The starting design is a 68-residue minibinder that lays its first strand alongside a strand of its target, the THUMP domain of a probable tRNA sulfurtransferase from Acholeplasma laidlawii.

Target: DEVIKQLGYVSGIHSFSYIYKTTKDIESIAQLAKEVIQKEVKLPTTFKIETKRTDKNYPLKSLEISQKVASLVLPSFDGLKVEVRNPETVLDIELRSEGTYIYVGK

Starting design: QRYLIIRFPDAKELQKYFGKSKEYTQKELKEMKKELKKLSGSQSARKVLKALLILEKNPEITPVIFFQ

A model of the two together, with the target as the first chain:
Amino acid sequence: DEVIKQLGYVSGIHSFSYIYKTTKDIESIAQLAKEVIQKEVKLPTTFKIETKRTDKNYPLKSLEISQKVASLVLPSFDGLKVEVRNPETVLDIELRSEGTYIYVGK
Amino acid sequence: QRYLIIRFPDAKELQKYFGKSKEYTQKELKEMKKELKKLSGSQSARKVLKALLILEKNPEITPVIFFQ
């Protein structure tokens, strides 16, 4: 990707990667999370979902969001195993007032 | 339309001008460029400016910029 190559030459950037955006609906978040895992995660893997919630009026707390999304994602993949302490893969969810970002961490 | 997260280290000083993180439109990148040029003595501002030149040329990408 030409943009990624060009940014790689800029000193002082800690990291950059493409991310995905969807609504704040849990079913939409889970659907996008499945697509991200299919595209970007080599299976089998241990994984954890980490959620940051900046929309403080959202009715679910960060852990609740992580747990609900994980429960919806796990049935779609034989190669996923939940590991909270030392996961090989972290799926990051950032739920904001304007929508939700999903990306593979690190 | 694609979203690209970009994290700048050692740029916490820029948070008082632009906040911690945000999605930027092309118009907002242009405004950020103007503000960064006023900070000509800032090493972090210069580094961000280099990235902005690339992002302005690629309007199909929506950057999500974090200052850390």
């Amino acid at each position: 990707d030409e943009v990624i190559k060009q940014l790689g030459y800029v000193s002082g950037i800690h990291s950059f990667s493409y991310i995905y955006k969807t609504t704040k609906d849990i079913e939409s978040i889970a659907q996008l999370a499945k697509e991200v895992i299919q595209k970007e995660v080599k299976l089998p893997t241990t994984f954890k979902i980490e959620t940051k919630r900046t929309d403080k009026n959202y009715p679910l707390k960060s852990l609740e969001i992580s747990q609900k999304v994980a429960s919806l994602v796990l049935p779609s993949f034989d190669g996923l195993k939940v590991e909270v302490r030392n996961p090989e893969t972290v799926l990051d969810i950032e739920l904001r007032s304007e929508g939700t970002y999903i990306y593979v961490g690190k | 339309q694609r979203y690209l997260i970009i994290r700048f280290p050692d740029a916490k000083e820029l948070q008082k001008y632009f906040g911690k993180s945000k999605e930027y439109t092309q118009k907002e990148l242009k405004e950020m460029k103007k503000e960064l040029k006023k900070l000509s003595g800032s090493q972090s501002a210069r580094k961000v400016l280099k990235a902005l030149l690339i992002l302005e040329k690629n309007p199909e990408i929506t950057p999500v910029i974090f200052f850390q």

Binder residues Tyr3, Ile5 and Arg7 form backbone hydrogen bonds along the target's His14 to Ile19 stretch. The binder's third helix rests against the target from Gln6 to Gly12, while its other strands reach target Tyr101.

Structures and binding changes alike are computer predictions, with nothing measured at the bench. Each mutant is built on and ranked against the baseline, the best design so far, and all substitutions are in the binder.

The first mutant combines L4T, I5R and R7S in the pairing strand. Leu4 touches target Ser17 and Tyr18, Ile5 touches Ser17 and Ile19, and Arg7 lies against His14. Predicted affinity is lower, and the binder has no reliable placement. Putting polar and charged groups where two hydrophobic side chains sat may undermine the pairing.

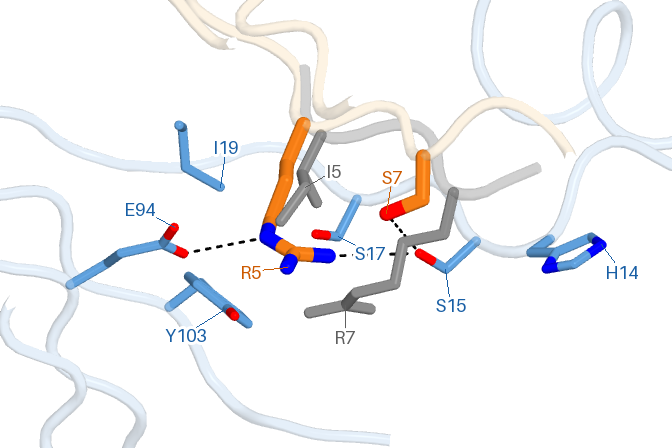
I5R and R7S near target His14, Ser17 and Ile19, with old side chains in gray, new ones in orange and target residues in blue. In every panel, a dashed line is a polar contact in that particular model; the text follows the consensus of the predictions, so the two can differ.

Next come R7Q, A51M and N58F. Arg7 pairs with target His14 and Ser15, helical Ala51 grazes Leu7, Val10 and Ile13, and the binder's loop residue Asn58 meets target Val3. Predicted affinity drops. The modelled complex is too uncertain for its contacts to explain why.

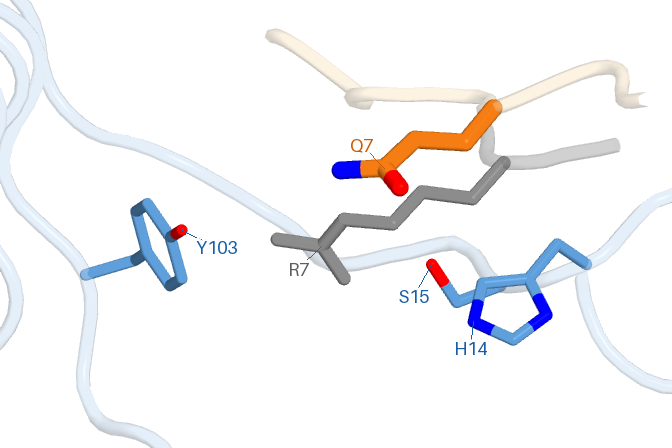
R7Q beside target His14, Ser15 and Tyr103.

Y3I, K50M and N58L replace residues that rest on target Ile19 and Lys21, on Val10, and on Val3, respectively. Here predicted affinity is much lower. No dependable binding arrangement emerges, and the loss cannot be assigned to one substitution.

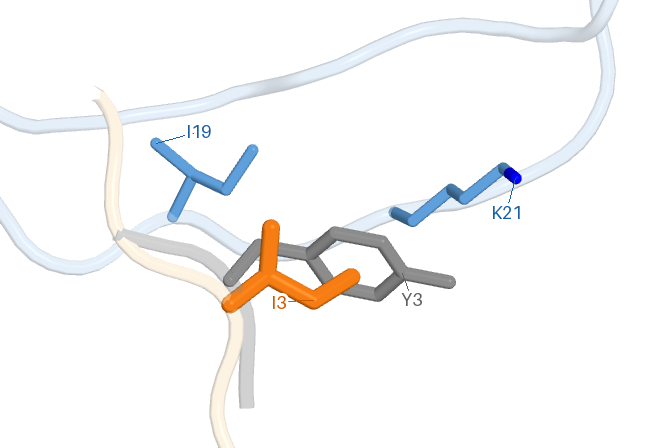
Y3I beside target Ile19 and Lys21.

Toward the binder's C-terminus, N58Y, V64I and Q68N alter the contacts of Asn58 with target Val3, Val64 with Tyr101 and, faintly, Gln68 with His14. The result is lower predicted affinity. Tyr58 adds a hydrogen bond to target Gln6 and Ile64 reaches Ile19, but binder Glu23 loses its salt bridge to target Lys21. The bulkier side chains may shift the binder enough to outweigh their gains.

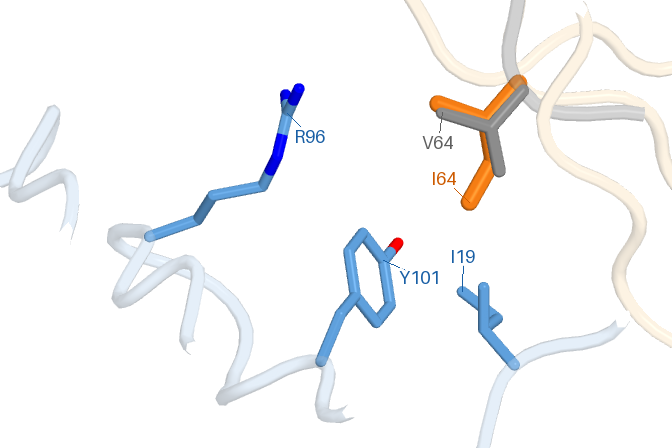
V64I among target Ile19, Arg96 and Tyr101.

Another mutant pairs I5V with E23F. Ile5 sits on target Ser17 and Ile19, while Glu23, in the second strand, bridges to target Lys21 and hydrogen-bonds to Tyr101. Predicted affinity falls below the baseline's. Val5 keeps its backbone bond, and Phe23 lies against target Ile19, Glu94, Arg96 and Tyr101. That packing may be a poor trade for glutamate's polar bonds.

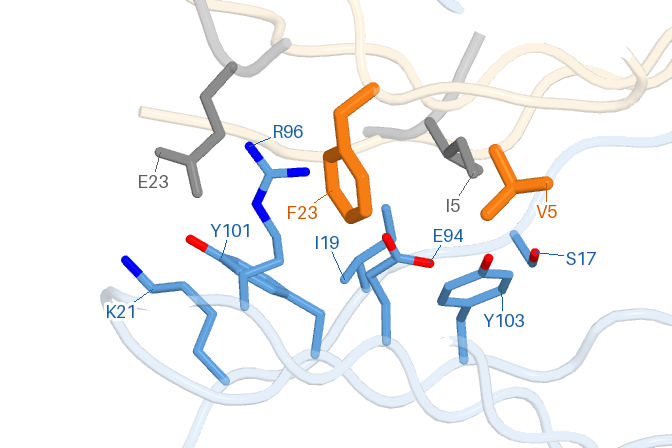
I5V and E23F with target Ser17, Ile19, Lys21 and Tyr101.

Y3I and L4I change neighbors in the first strand, where Tyr3 contacts target Ile19 and Lys21, and Leu4 contacts Ser17 and Tyr18. Predicted affinity is higher, making this the baseline. Both isoleucines keep those partners, while binder Ile6 gains target Leu7 and binder Lys47 gains Ser11. Beta-branched side chains favor strands, so the pair might steady this edge.

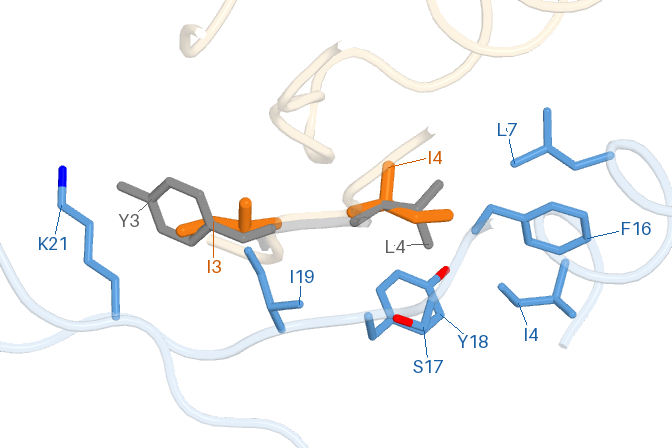
Y3I and L4I along target Ser17, Tyr18, Ile19 and Lys21.

F8S, I54L and N58M follow. Phe8 ends the first strand against target Ile13, helical Ile54 covers target Gln6 and Leu7, and Asn58 touches Val3. Predicted affinity falls sharply, and the binder's position becomes uncertain. Losing the large hydrophobic ring is one plausible cause.

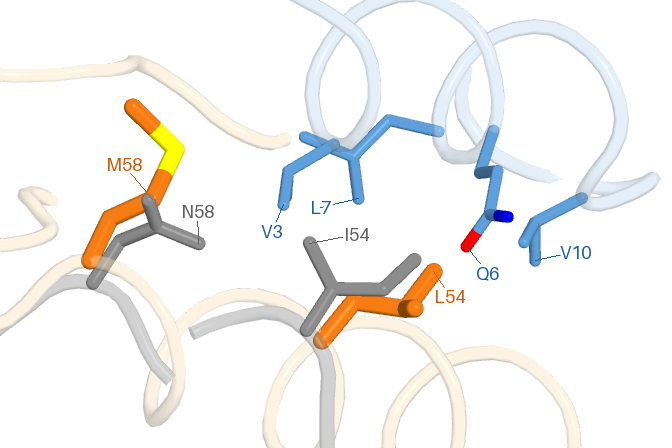
I54L and N58M facing target Val3, Gln6, Leu7 and Val10.

I3Y restores tyrosine where Ile3 meets target Ile19 and Lys21, and K47N replaces a helix lysine lying on target Ser11. This mutant has higher predicted affinity, and both substitutions carry forward. Tyr3 keeps the same partners, while Asn47 touches target Ser11 and Gly12 and hydrogen-bonds to the Ser11 backbone. A short amide may suit this loop, though the tyrosine could also contribute.

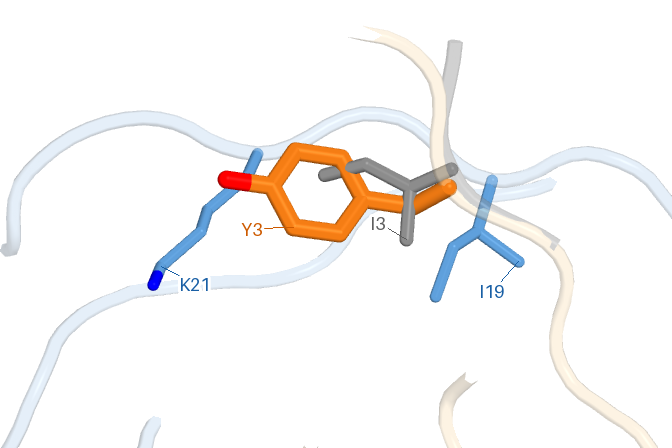
I3Y next to target Ile19 and Lys21.

The next combination is F8H, K22R and E23W. Phe8 rests on target Ile13, Lys22 in the second strand only brushes Arg96, and Glu23 bonds to target Lys21 and Tyr101. Predicted affinity comes out far lower. There is no trustworthy arrangement to inspect, but a more polar ring at position 8 and the missing carboxylate at 23 could both matter.

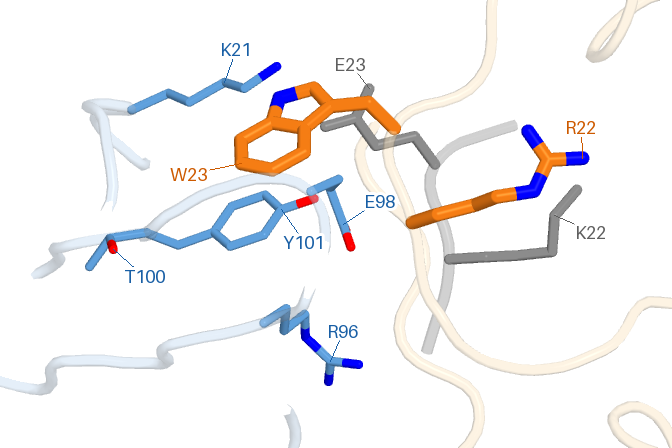
K22R and E23W near target Lys21, Arg96, Glu98 and Tyr101.

I4M, P9K and F66E span the interface. Ile4 now touches target Leu7 and Tyr18, the loop's Pro9 touches His14, and Phe66 in the third strand has no consistent target partner. Predicted affinity rises, and all three join the baseline. Met4 reaches target Val3 as well as Leu7 and Tyr18. Lys9 makes a backbone hydrogen bond with target Gly12, perhaps helped by shedding proline's constraints. Glu66 forms a salt bridge with target Arg96 despite the like charge of nearby Glu94, which itself now pairs with binder Arg7. Any of these could underlie the gain.

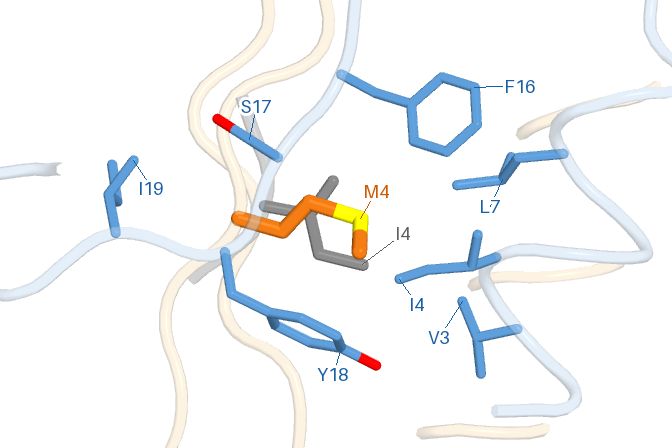
I4M among target Val3, Leu7, Phe16 and Tyr18.

R7I and I61E come together. Besides bridging to target Glu94, Arg7 hydrogen-bonds to Ser15 and Tyr103, while Ile61 in the third strand covers target Val3 and Tyr18. The mutant's predicted affinity is much lower. Ile7 preserves the backbone pairing but none of those side-chain bonds. Glu61 gains a hydrogen bond to target Tyr18, yet a charge on this largely hydrophobic patch is probably costly.

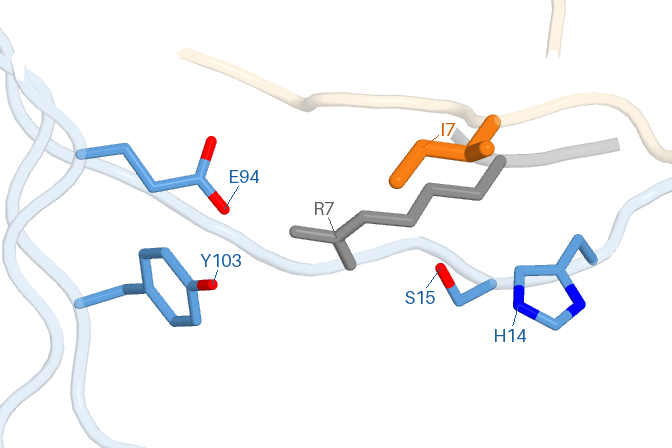
R7I with target His14, Ser15, Glu94 and Tyr103.

R2N and R7P replace both arginines of the first strand. Arg2 bridges to target Asp1 and leans on Tyr18, and Arg7 holds the polar network just described. Predicted affinity goes down. Asn2 retains only Tyr18, while Pro7 keeps a backbone bond with target His14 but loses the one with Ser15. Proline's lack of a backbone NH and the lost salt bridges are likely reasons.

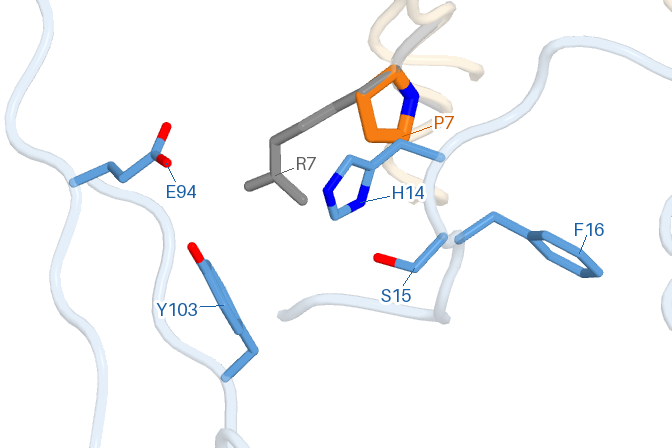
R7P near target His14, Ser15, Phe16 and Glu94.

Y3P, F8S and I54S act where Tyr3 meets target Ile19 and Lys21, Phe8 meets Ile13, and Ile54 meets Gln6 and Leu7. A large drop in predicted affinity follows. Pro3 keeps the tyrosine's partners, but both serines scarcely reach the target, suggesting that lost hydrophobic coverage is to blame.

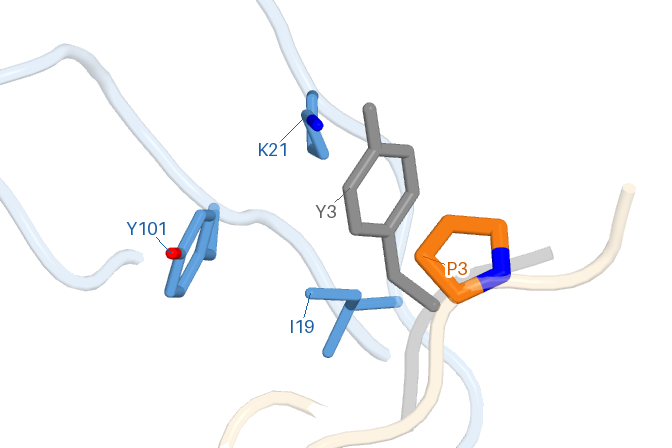
Y3P by target Ile19, Lys21 and Tyr101.

F8N and E23Y revisit Phe8 on target Ile13, and Glu23 with its bonds to target Lys21 and Tyr101. Predicted affinity ends up far below the baseline's. Asn8 makes only glancing contact, and Tyr23 lies on Lys21 and Tyr101 without the salt bridge or hydrogen bond. Both losses may contribute.

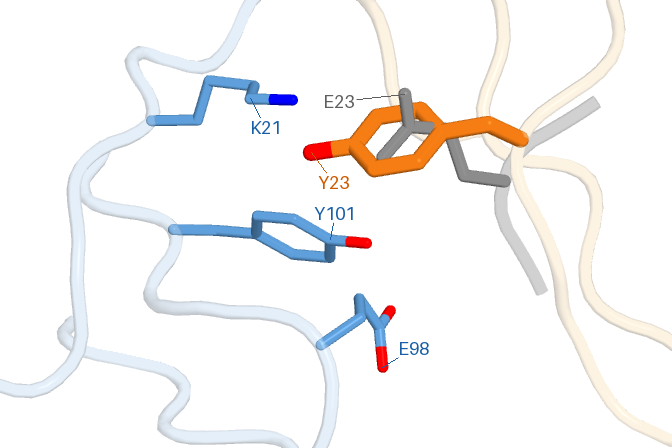
E23Y alongside target Lys21, Glu98 and Tyr101.

In the third helix, N47T and A51I replace Asn47, which touches target Ser11 and Gly12, and Ala51, which skims target Leu7 and Val10. Predicted affinity is essentially unchanged, so the baseline stays. Ile51 settles against target Leu7, Val10 and Ile13, but Thr47 retains only Gly12 and binder Ile54 loses Leu7. The gains and losses may cancel.

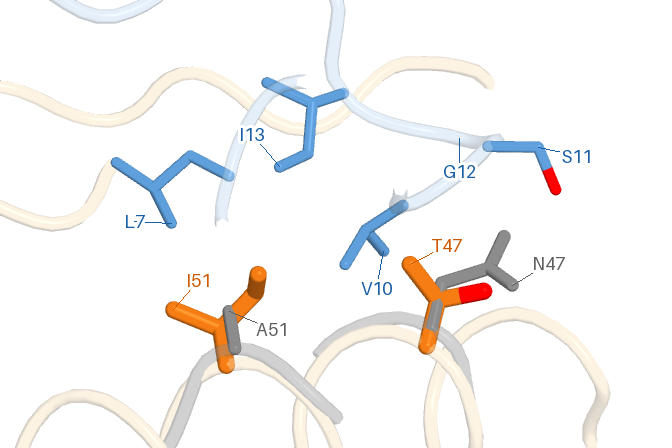
N47T and A51I opposite target Leu7, Val10, Ser11, Gly12 and Ile13.

The best design in the series is therefore the I4M, P9K and F66E mutant. It differs from the start by L4M, P9K, K47N and F66E, and has a confidently modelled interface and much higher predicted affinity.

Final design: QRYMIIRFKDAKELQKYFGKSKEYTQKELKEMKKELKKLSGSQSARNVLKALLILEKNPEITPVIEFQ

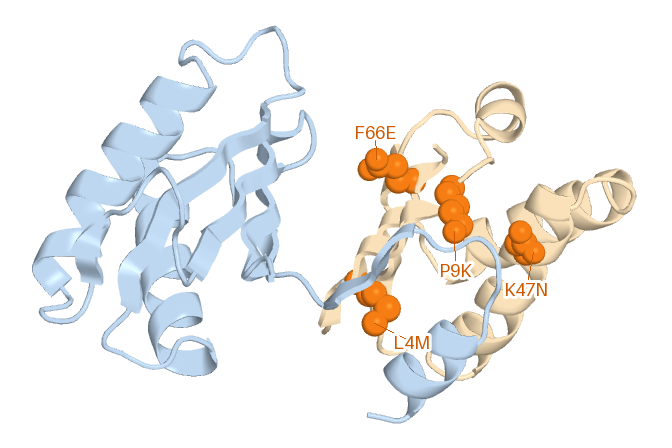
The final complex, with the target in pale blue, the binder in pale orange and side chains that differ from the start as orange spheres.

Against this target, the predictions favor a binder whose backbone, at positions 3, 5, 7 and 9, pairs with the target from Gly12 to Ile19. They also favor hydrophobic side chains at binder positions 4, 6, 8, 54 and 61, covering target Val3, Leu7, Ile13, Phe16 and Tyr18, with a short polar residue at 47 beside the target's loop. Complementary charges complete the interface: binder Arg2, Arg7, Glu23 and Glu66 meet target Asp1, Glu94, Lys21 and Arg96, respectively.

No substitution is tested alone, so these preferences are inferences. Still, every mutant that swaps binder Phe8 for something smaller and more polar has much lower predicted affinity. The predictions also argue against replacing the binder's Arg7, putting aromatics at 23, enlarging Asn58, or bringing charge to positions 5 and 61.